# Fitting a minibinder to an acyl carrier protein

How can a binder cover oily side chains while accommodating the charges around them? This site on the acyl carrier protein of Terriglobus mixes leucine, valine and phenylalanine with aspartates and glutamates, whose negative charges are costly to bury without partners.

Target sequence: MTDIEQECIRRIAEAKGLPLHAVHLGTALDAIGVDSLDRVSLSFDLEEQYGIQIPESKLQSIQTVADVATAVQEAMPRTAGAGAKGPGPDGDASVGSA

Starting binder, 86 residues: SSEEERERRRRRLERRAKYIERLFEEFEEERRRGEEGEERERKRRKLEELAERVLEAARELREEMGDEELKFLIEIVEEMLRVLKQ

Predicted starting complex, target first:
């Protein structure tokens, strides 16, 4: 399981107030009550974390947690491996600035 | 360059404001149809939270750039928040 897949699981569980073990890659988003507002909120979080842009239409068409992770992976630059700043730069809570 | 980075941030904010505006329109239509309850209140609070995040980021970028164009985006989001907080 990739780091992106693990992070999507974590964020979706948090968004719905579910324990981590209740959310898997195969989990259907509508089965756990993820609606349009939740999808937009999730996209804001993931875009900020990974420095990417996710079209709203893509998020509205996804069905499973794995599809969310795929959408993130597809939005990432293929060759930005060494400089990738996923959970690091803006996820740090020590300063608290935007 | 810094200008390219600011332009990317601006485009992201514009897209986000569009998402929120669309969701706000749907929320208002549901309200006019008389839909009520705990689910509507959850949606209201979530929408308010999203709008506040966009507003905060837009104000920050405007201070960095001195950009009059962000003024309209800020005004639109402020108006949505005013309605949501009624």
């Amino acid at each position: 399981m990739t780091d992106i897949e693990q992070e999507c699981i974590r964020r979706i569980a948090e968004a719905k107030g579910l324990p981590l073990h209740a959310v898997h890659l195969g989990t259907a988003l509508d089965a756990i009550g993820v609606d349009s507002l939740d999808r937009v909120s999730l996209s804001f979080d993931l875009e900020e974390q990974y420095g990417i842009q996710i079209p709203e239409s893509k998020l509205q068409s996804i069905q499973t947690v794995a599809d969310v992770a795929t959408a993130v992976q597809e939005a990432m630059p293929r060759t930005a491996g060494a400089g990738a700043k996923g959970p690091g730069p803006d996820g740090d809570a020590s300063v608290g600035s935007a | 360059s810094s200008e390219e980075e600011r332009e990317r941030r601006r485009r992201r904010l514009e897209r986000r404001a569009k998402y929120i505006e669309r969701l706000f329109e749907e929320f208002e239509e549901e309200r006019r149809r008389g839909e009520e309850g705990e689910e509507r209140e959850r949606k209201r609070r979530k929408l308010e939270e999203l709008a506040e995040r966009v507003l905060e980021a837009a104000r920050e970028l405007r201070e960095e750039m001195g950009d009059e164009e962000l003024k309209f985006l800020i005004e639109i989001v402020e108006e949505m928040l005013r309605v949501l907080k009624q």

All structures and effects described here come from prediction and may not match real binding. Substitutions are always in the binder, and each mutant is compared with its parent, the best design so far.

## R42→N, L50→F, E60→N

Are these helix 2 substitutions bad news for binding?

Prediction: Yes, binding suffers. F50 adds target V40 to the S41 and F44 that leucine touches, but N42 gives up salt bridges to target D35 and D38. Position 60 makes no steady contact either way. Binder I20 also loses target F44, perhaps because the larger ring shifts the fit.

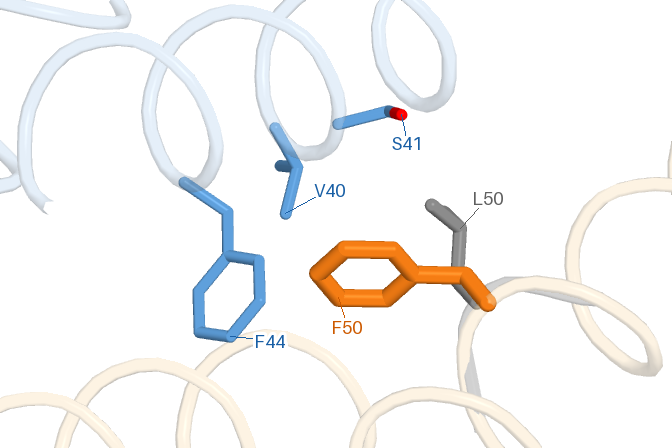
L50→F beside target V40, S41 and F44, with the old binder laid onto the new pose (old side chain gray, new orange, target blue). These views use one predicted model apiece and draw its polar contacts as dashes; the discussion ignores those that don't recur across predictions.

## R16→V, K46→L

Will this pair let the binder engage the target more strongly?

Prediction: No, far less strongly, and the model cannot place the binder reliably. In the parent, R16 on helix 1 lies against target F44 and pairs with E47 and E48, while K46 on helix 2 touches target L37. Valine lacks both the reach and the charge for arginine's role.

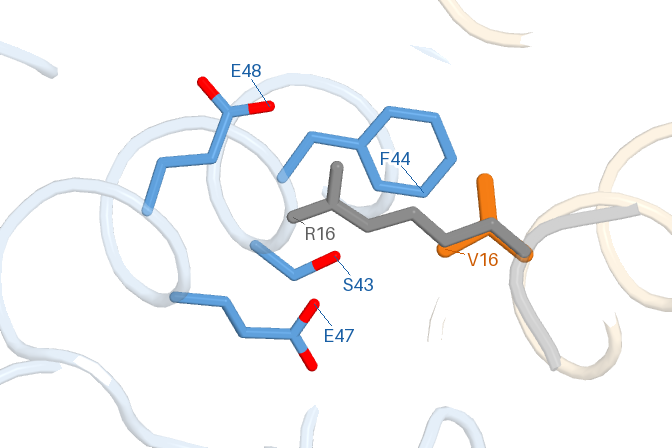
R16→V near target F44, E47 and E48, overlaid on the parent's pose.

## K43→S, E60→R

Does this helix 2 mutant bind more tightly or more loosely than the parent?

Prediction: Neither; it binds about as well. The short S43 only grazes target L37, where lysine packs, and position 60 stays out of contact. New salt bridges from binder K46 to target D35 and D38 may offset that loss and Y19's lost backbone hydrogen bonds. The parent stays.

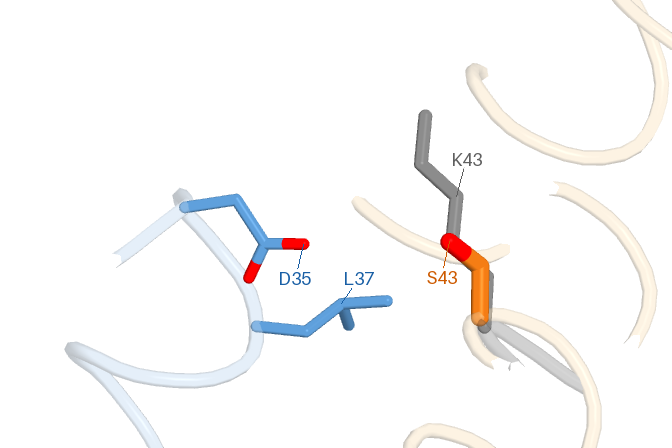
K43→S beside target D35 and L37.

## L47→E, V54→T

Claim: this mutant is a better binder than the parent. Agree or disagree?

Prediction: Disagree; it binds far worse, with no dependable docking position. On helix 2, L47 and V54 only brush target L37 and F44, respectively. Polar replacements may disturb the binder's own packing or suit that oily patch poorly.

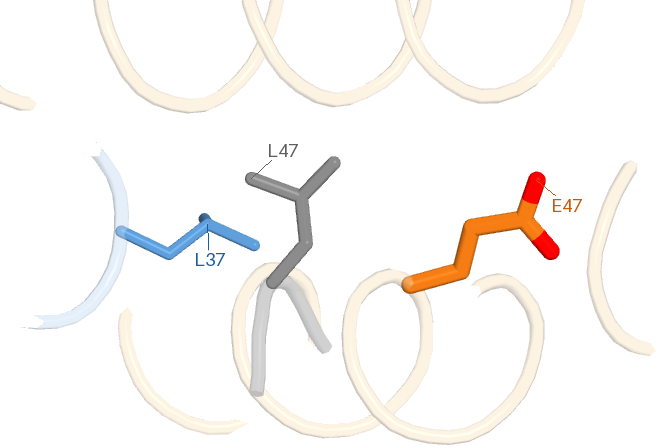
L47→E near target L37, overlaid on the parent's pose.

## I20→L, R53→H

Does this pair strengthen or weaken binding?

Prediction: It weakens binding. On helix 1, L20 loses isoleucine's contact with target F44. On helix 2, H53 hardly reaches that ring and gives up arginine's salt bridges to target D45 and E48. Loosening F44 from two sides is a plausible cause.

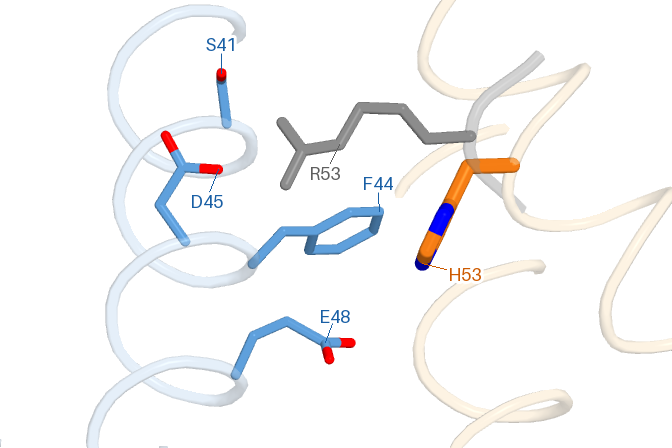
R53→H beside target F44, D45 and E48.

## R15→Y, K46→S

Do these substitutions spell trouble for binding?

Prediction: Yes, binding declines. On helix 1, Y15 trades arginine's links to target E47 and Q53 for backbone hydrogen bonds to I54 and E56. Binder Y19 loses its bonds to those same residues, so the apparent gain may be only a transfer. S46 on helix 2 still touches target L37.

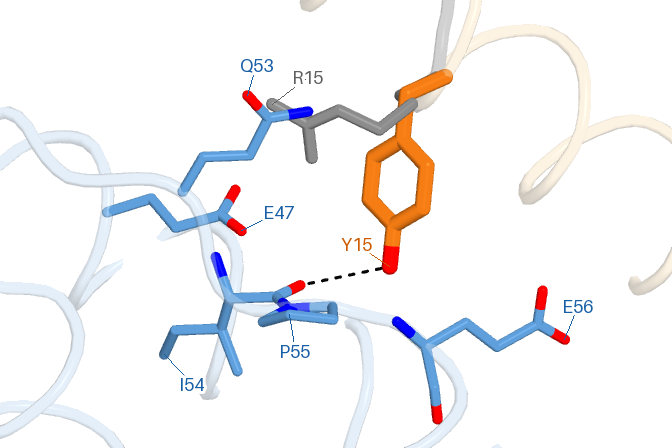
R15→Y among target E47, Q53, I54, P55 and E56.

## R16→Q, L50→I, R53→M

Will this trio give the binder a stronger hold?

Prediction: Yes, stronger, and the mutant becomes the parent. Q16 on helix 1 stays against target F44 and hydrogen-bonds to E47. On helix 2, I50 extends leucine's coverage of target S41 and F44 to L37 and V40, while M53 exchanges salt bridges for packing on S41, F44 and D45. Binder R9 and R12 take over pairing with target E48. Broader nonpolar coverage with charges at the rim probably helps, though no substitution can be credited alone.

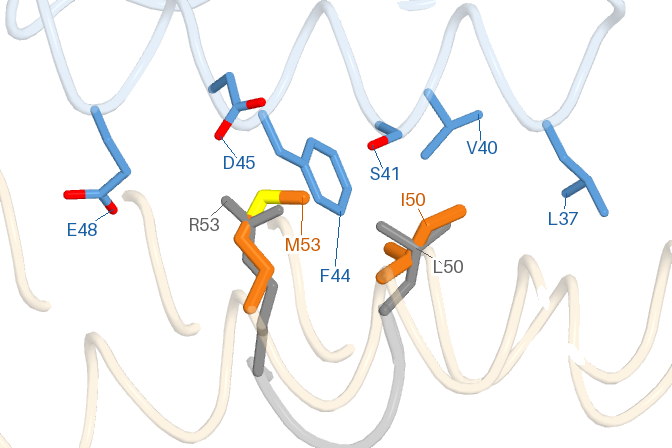
L50→I and R53→M against target L37, V40, S41, F44, D45 and E48.

## I20→M, K46→N, M53→Y

Is this mutant a tighter or a looser binder?

Prediction: Much looser, and its placement is uncertain. In this parent, K46 on helix 2 pairs with target D35 and D38, which neutral asparagine cannot do. I20 on helix 1 and M53 on helix 2 both touch target F44, where a different shape or a bulky ring may fit badly.

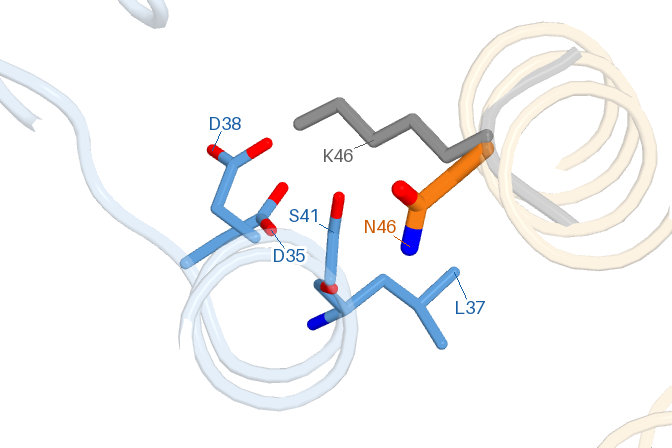
K46→N near target D35, L37 and D38, overlaid on the parent's pose.

## Q16→E, Y19→E, I50→S

Claim: this trio improves on the parent. Agree or disagree?

Prediction: Disagree; binding is far worse, and no convincing complex emerges. All three original residues pack against target F44. Glutamates on helix 1 would bring negative charge toward target E47 and E56, while serine on helix 2 would remove most of I50's nonpolar surface.

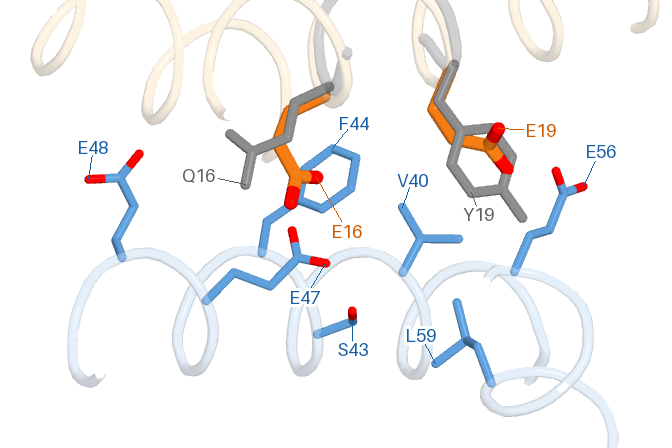
Y19→E and Q16→E near target F44, E47 and E56, overlaid on the parent's pose.

## R9→K, R15→H

Do these helix 1 substitutions strengthen or weaken binding?

Prediction: They weaken it. K9 keeps the positive charge but loses the salt bridge to target E48, perhaps for lack of arginine's reach. H15 leaves target Q53 for a hydrogen bond to the I54 backbone. Binder K46 also lets go of target D35.

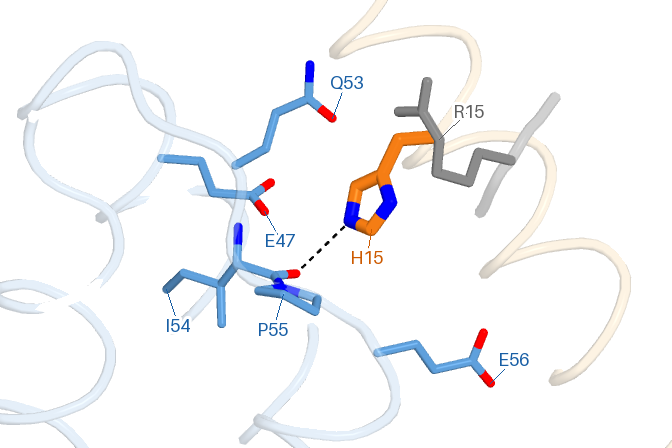
R15→H beside target E47, Q53 and I54.

## R9→K, Y19→R, K43→R

Is this combination bad news for binding?

Prediction: Yes, binding suffers badly, and the model finds no trustworthy arrangement. On helix 1, R9's bridge to target E48 is again at stake, and R19 puts a charge where tyrosine covers target V40 and F44, a likely mismatch. Position 43 on helix 2, which touches target L37, stays positive.

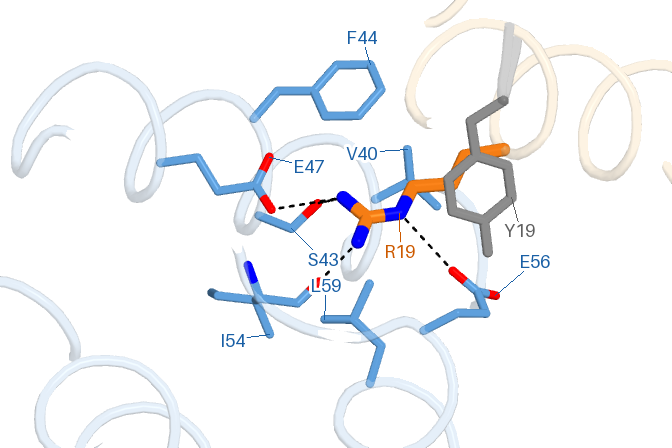
Y19→R near target V40, F44 and E56.

## Y19→I, E48→I

Will these isoleucines let the binder engage more strongly?

Prediction: Yes, more strongly, making this the new parent. I19 on helix 1 keeps target F44 but drops tyrosine's contacts with V40 and E56. Binder position 48, on helix 2, has no steady target contact before or after. The contacts do not explain the gain, though tyrosine's hydroxyl appears dispensable.

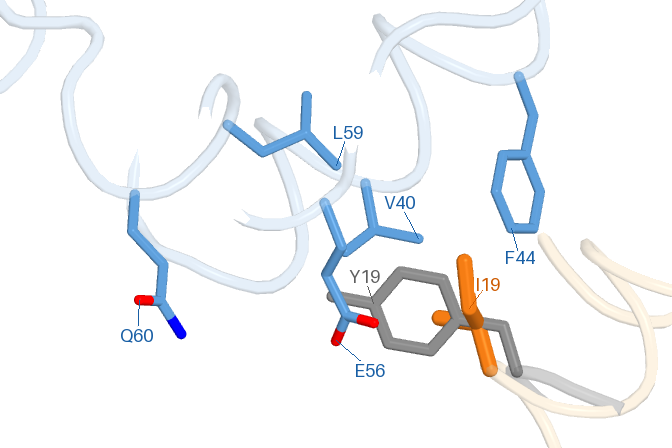
Y19→I beside target V40, F44 and E56.

## R9→K, R15→Q, K18→A

Does this helix 1 mutant hold the target more tightly or more loosely?

Prediction: More loosely. K9 again misses target E48. Q15 hydrogen-bonds to target Q53 but lacks the salt bridge that R15 makes with E47 in this parent. Position 18 has no steady contact either way, so the lost charge pairs are the likelier cause.

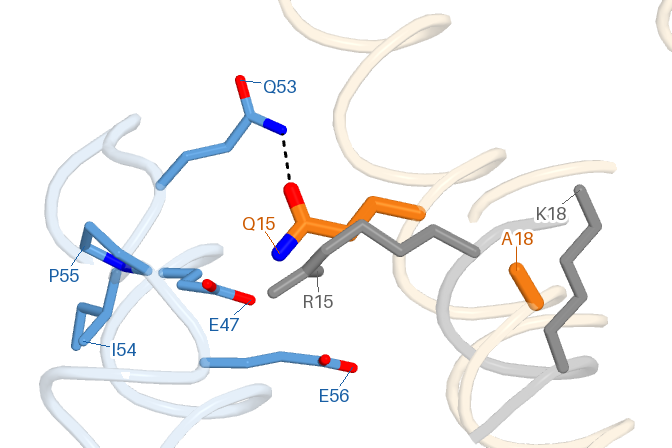
R15→Q and K18→A, shown with target E47, Q53 and E56.

## E39→T, A57→R

Claim: these helix 2 substitutions make a better binder. Agree or disagree?

Prediction: Agree, it binds better and becomes the parent. T39 removes a negative charge near target D35, and binder K46 regains its bridge to that aspartate. Where alanine scarcely reaches target E48, R57 lies along it and pairs with D45. Both changes plausibly suit the acidic rim.

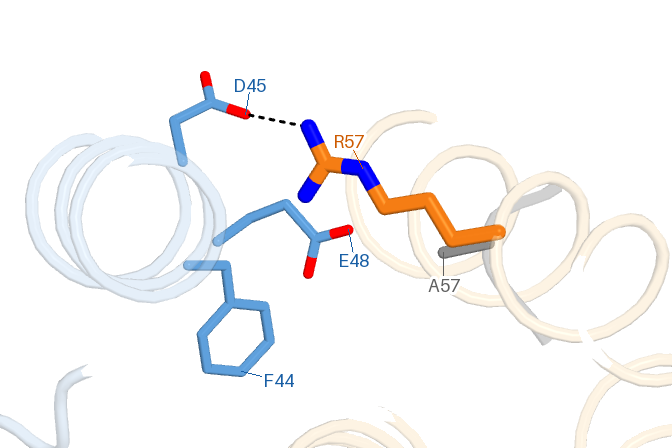
A57→R beside target F44, D45 and E48.

## Q16→L, L47→F

Does this pair strengthen or weaken binding?

Prediction: It weakens binding greatly. L16 on helix 1 keeps target F44 but cannot hydrogen-bond to E47. F47 on helix 2 touches target L37, as leucine does. Binder R9 and R12 lose their bridges to target E48 and I20 loses F44, suggesting a wider shift in fit.

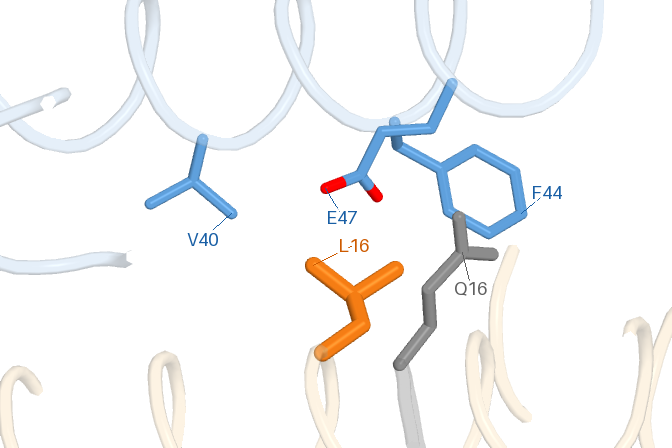
Q16→L beside target V40, F44 and E47.

## R22→L, R57→G

Is this pair bad news for binding?

Prediction: Yes, binding falls sharply, so the parent stays. L22 on helix 1 loses the salt bridge to target E56, and G57 on helix 2 loses the one to D45. Glycine may also destabilize the helix. A new bridge from binder R42 to target D38 apparently cannot compensate.

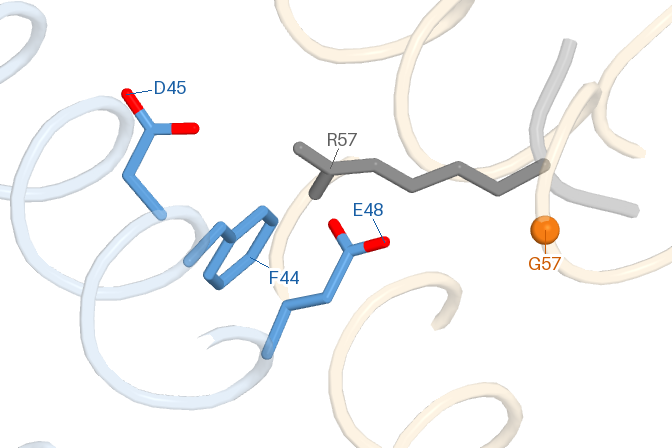
R57→G beside target F44, D45 and E48.

## What this target wants

The best design carries R16→Q, Y19→I, E39→T, E48→I, L50→I, R53→M and A57→R. It is predicted to bind far better than the start, with a confidently modelled interface.

Final sequence: SSEEERERRRRRLERQAKIIERLFEEFEEERRRGEEGETRERKRRKLIEIAEMVLERARELREEMGDEELKFLIEIVEEMLRVLKQ

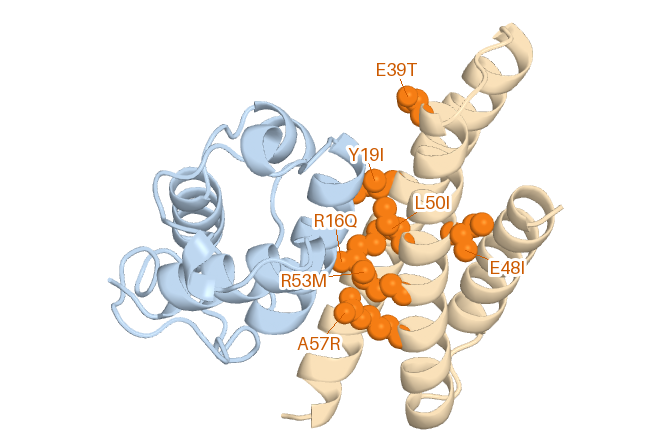
The whole final complex, with the target pale blue, the binder pale orange and side chains that differ from the start as orange spheres.

The predictions favor aliphatic side chains over target L37, V40 and F44, supplied by binder I19, I20, L23, L47, I50 and V54, with M53 alongside against target D45. Position 16 seems to need a side chain that both packs on target F44 and bonds to E47, as glutamine does.

Around that center, they favor long, positive side chains: binder R9 and R12 for target E48, R15 for E47, R22 for E56, K46 for D35 and D38, and R57 for D45.

They disfavor charge at binder position 19, polar or aromatic replacements at 47 and 50, acids facing the target's acids, and shortening the rim arginines. Since every mutant combines substitutions, these preferences remain inferences.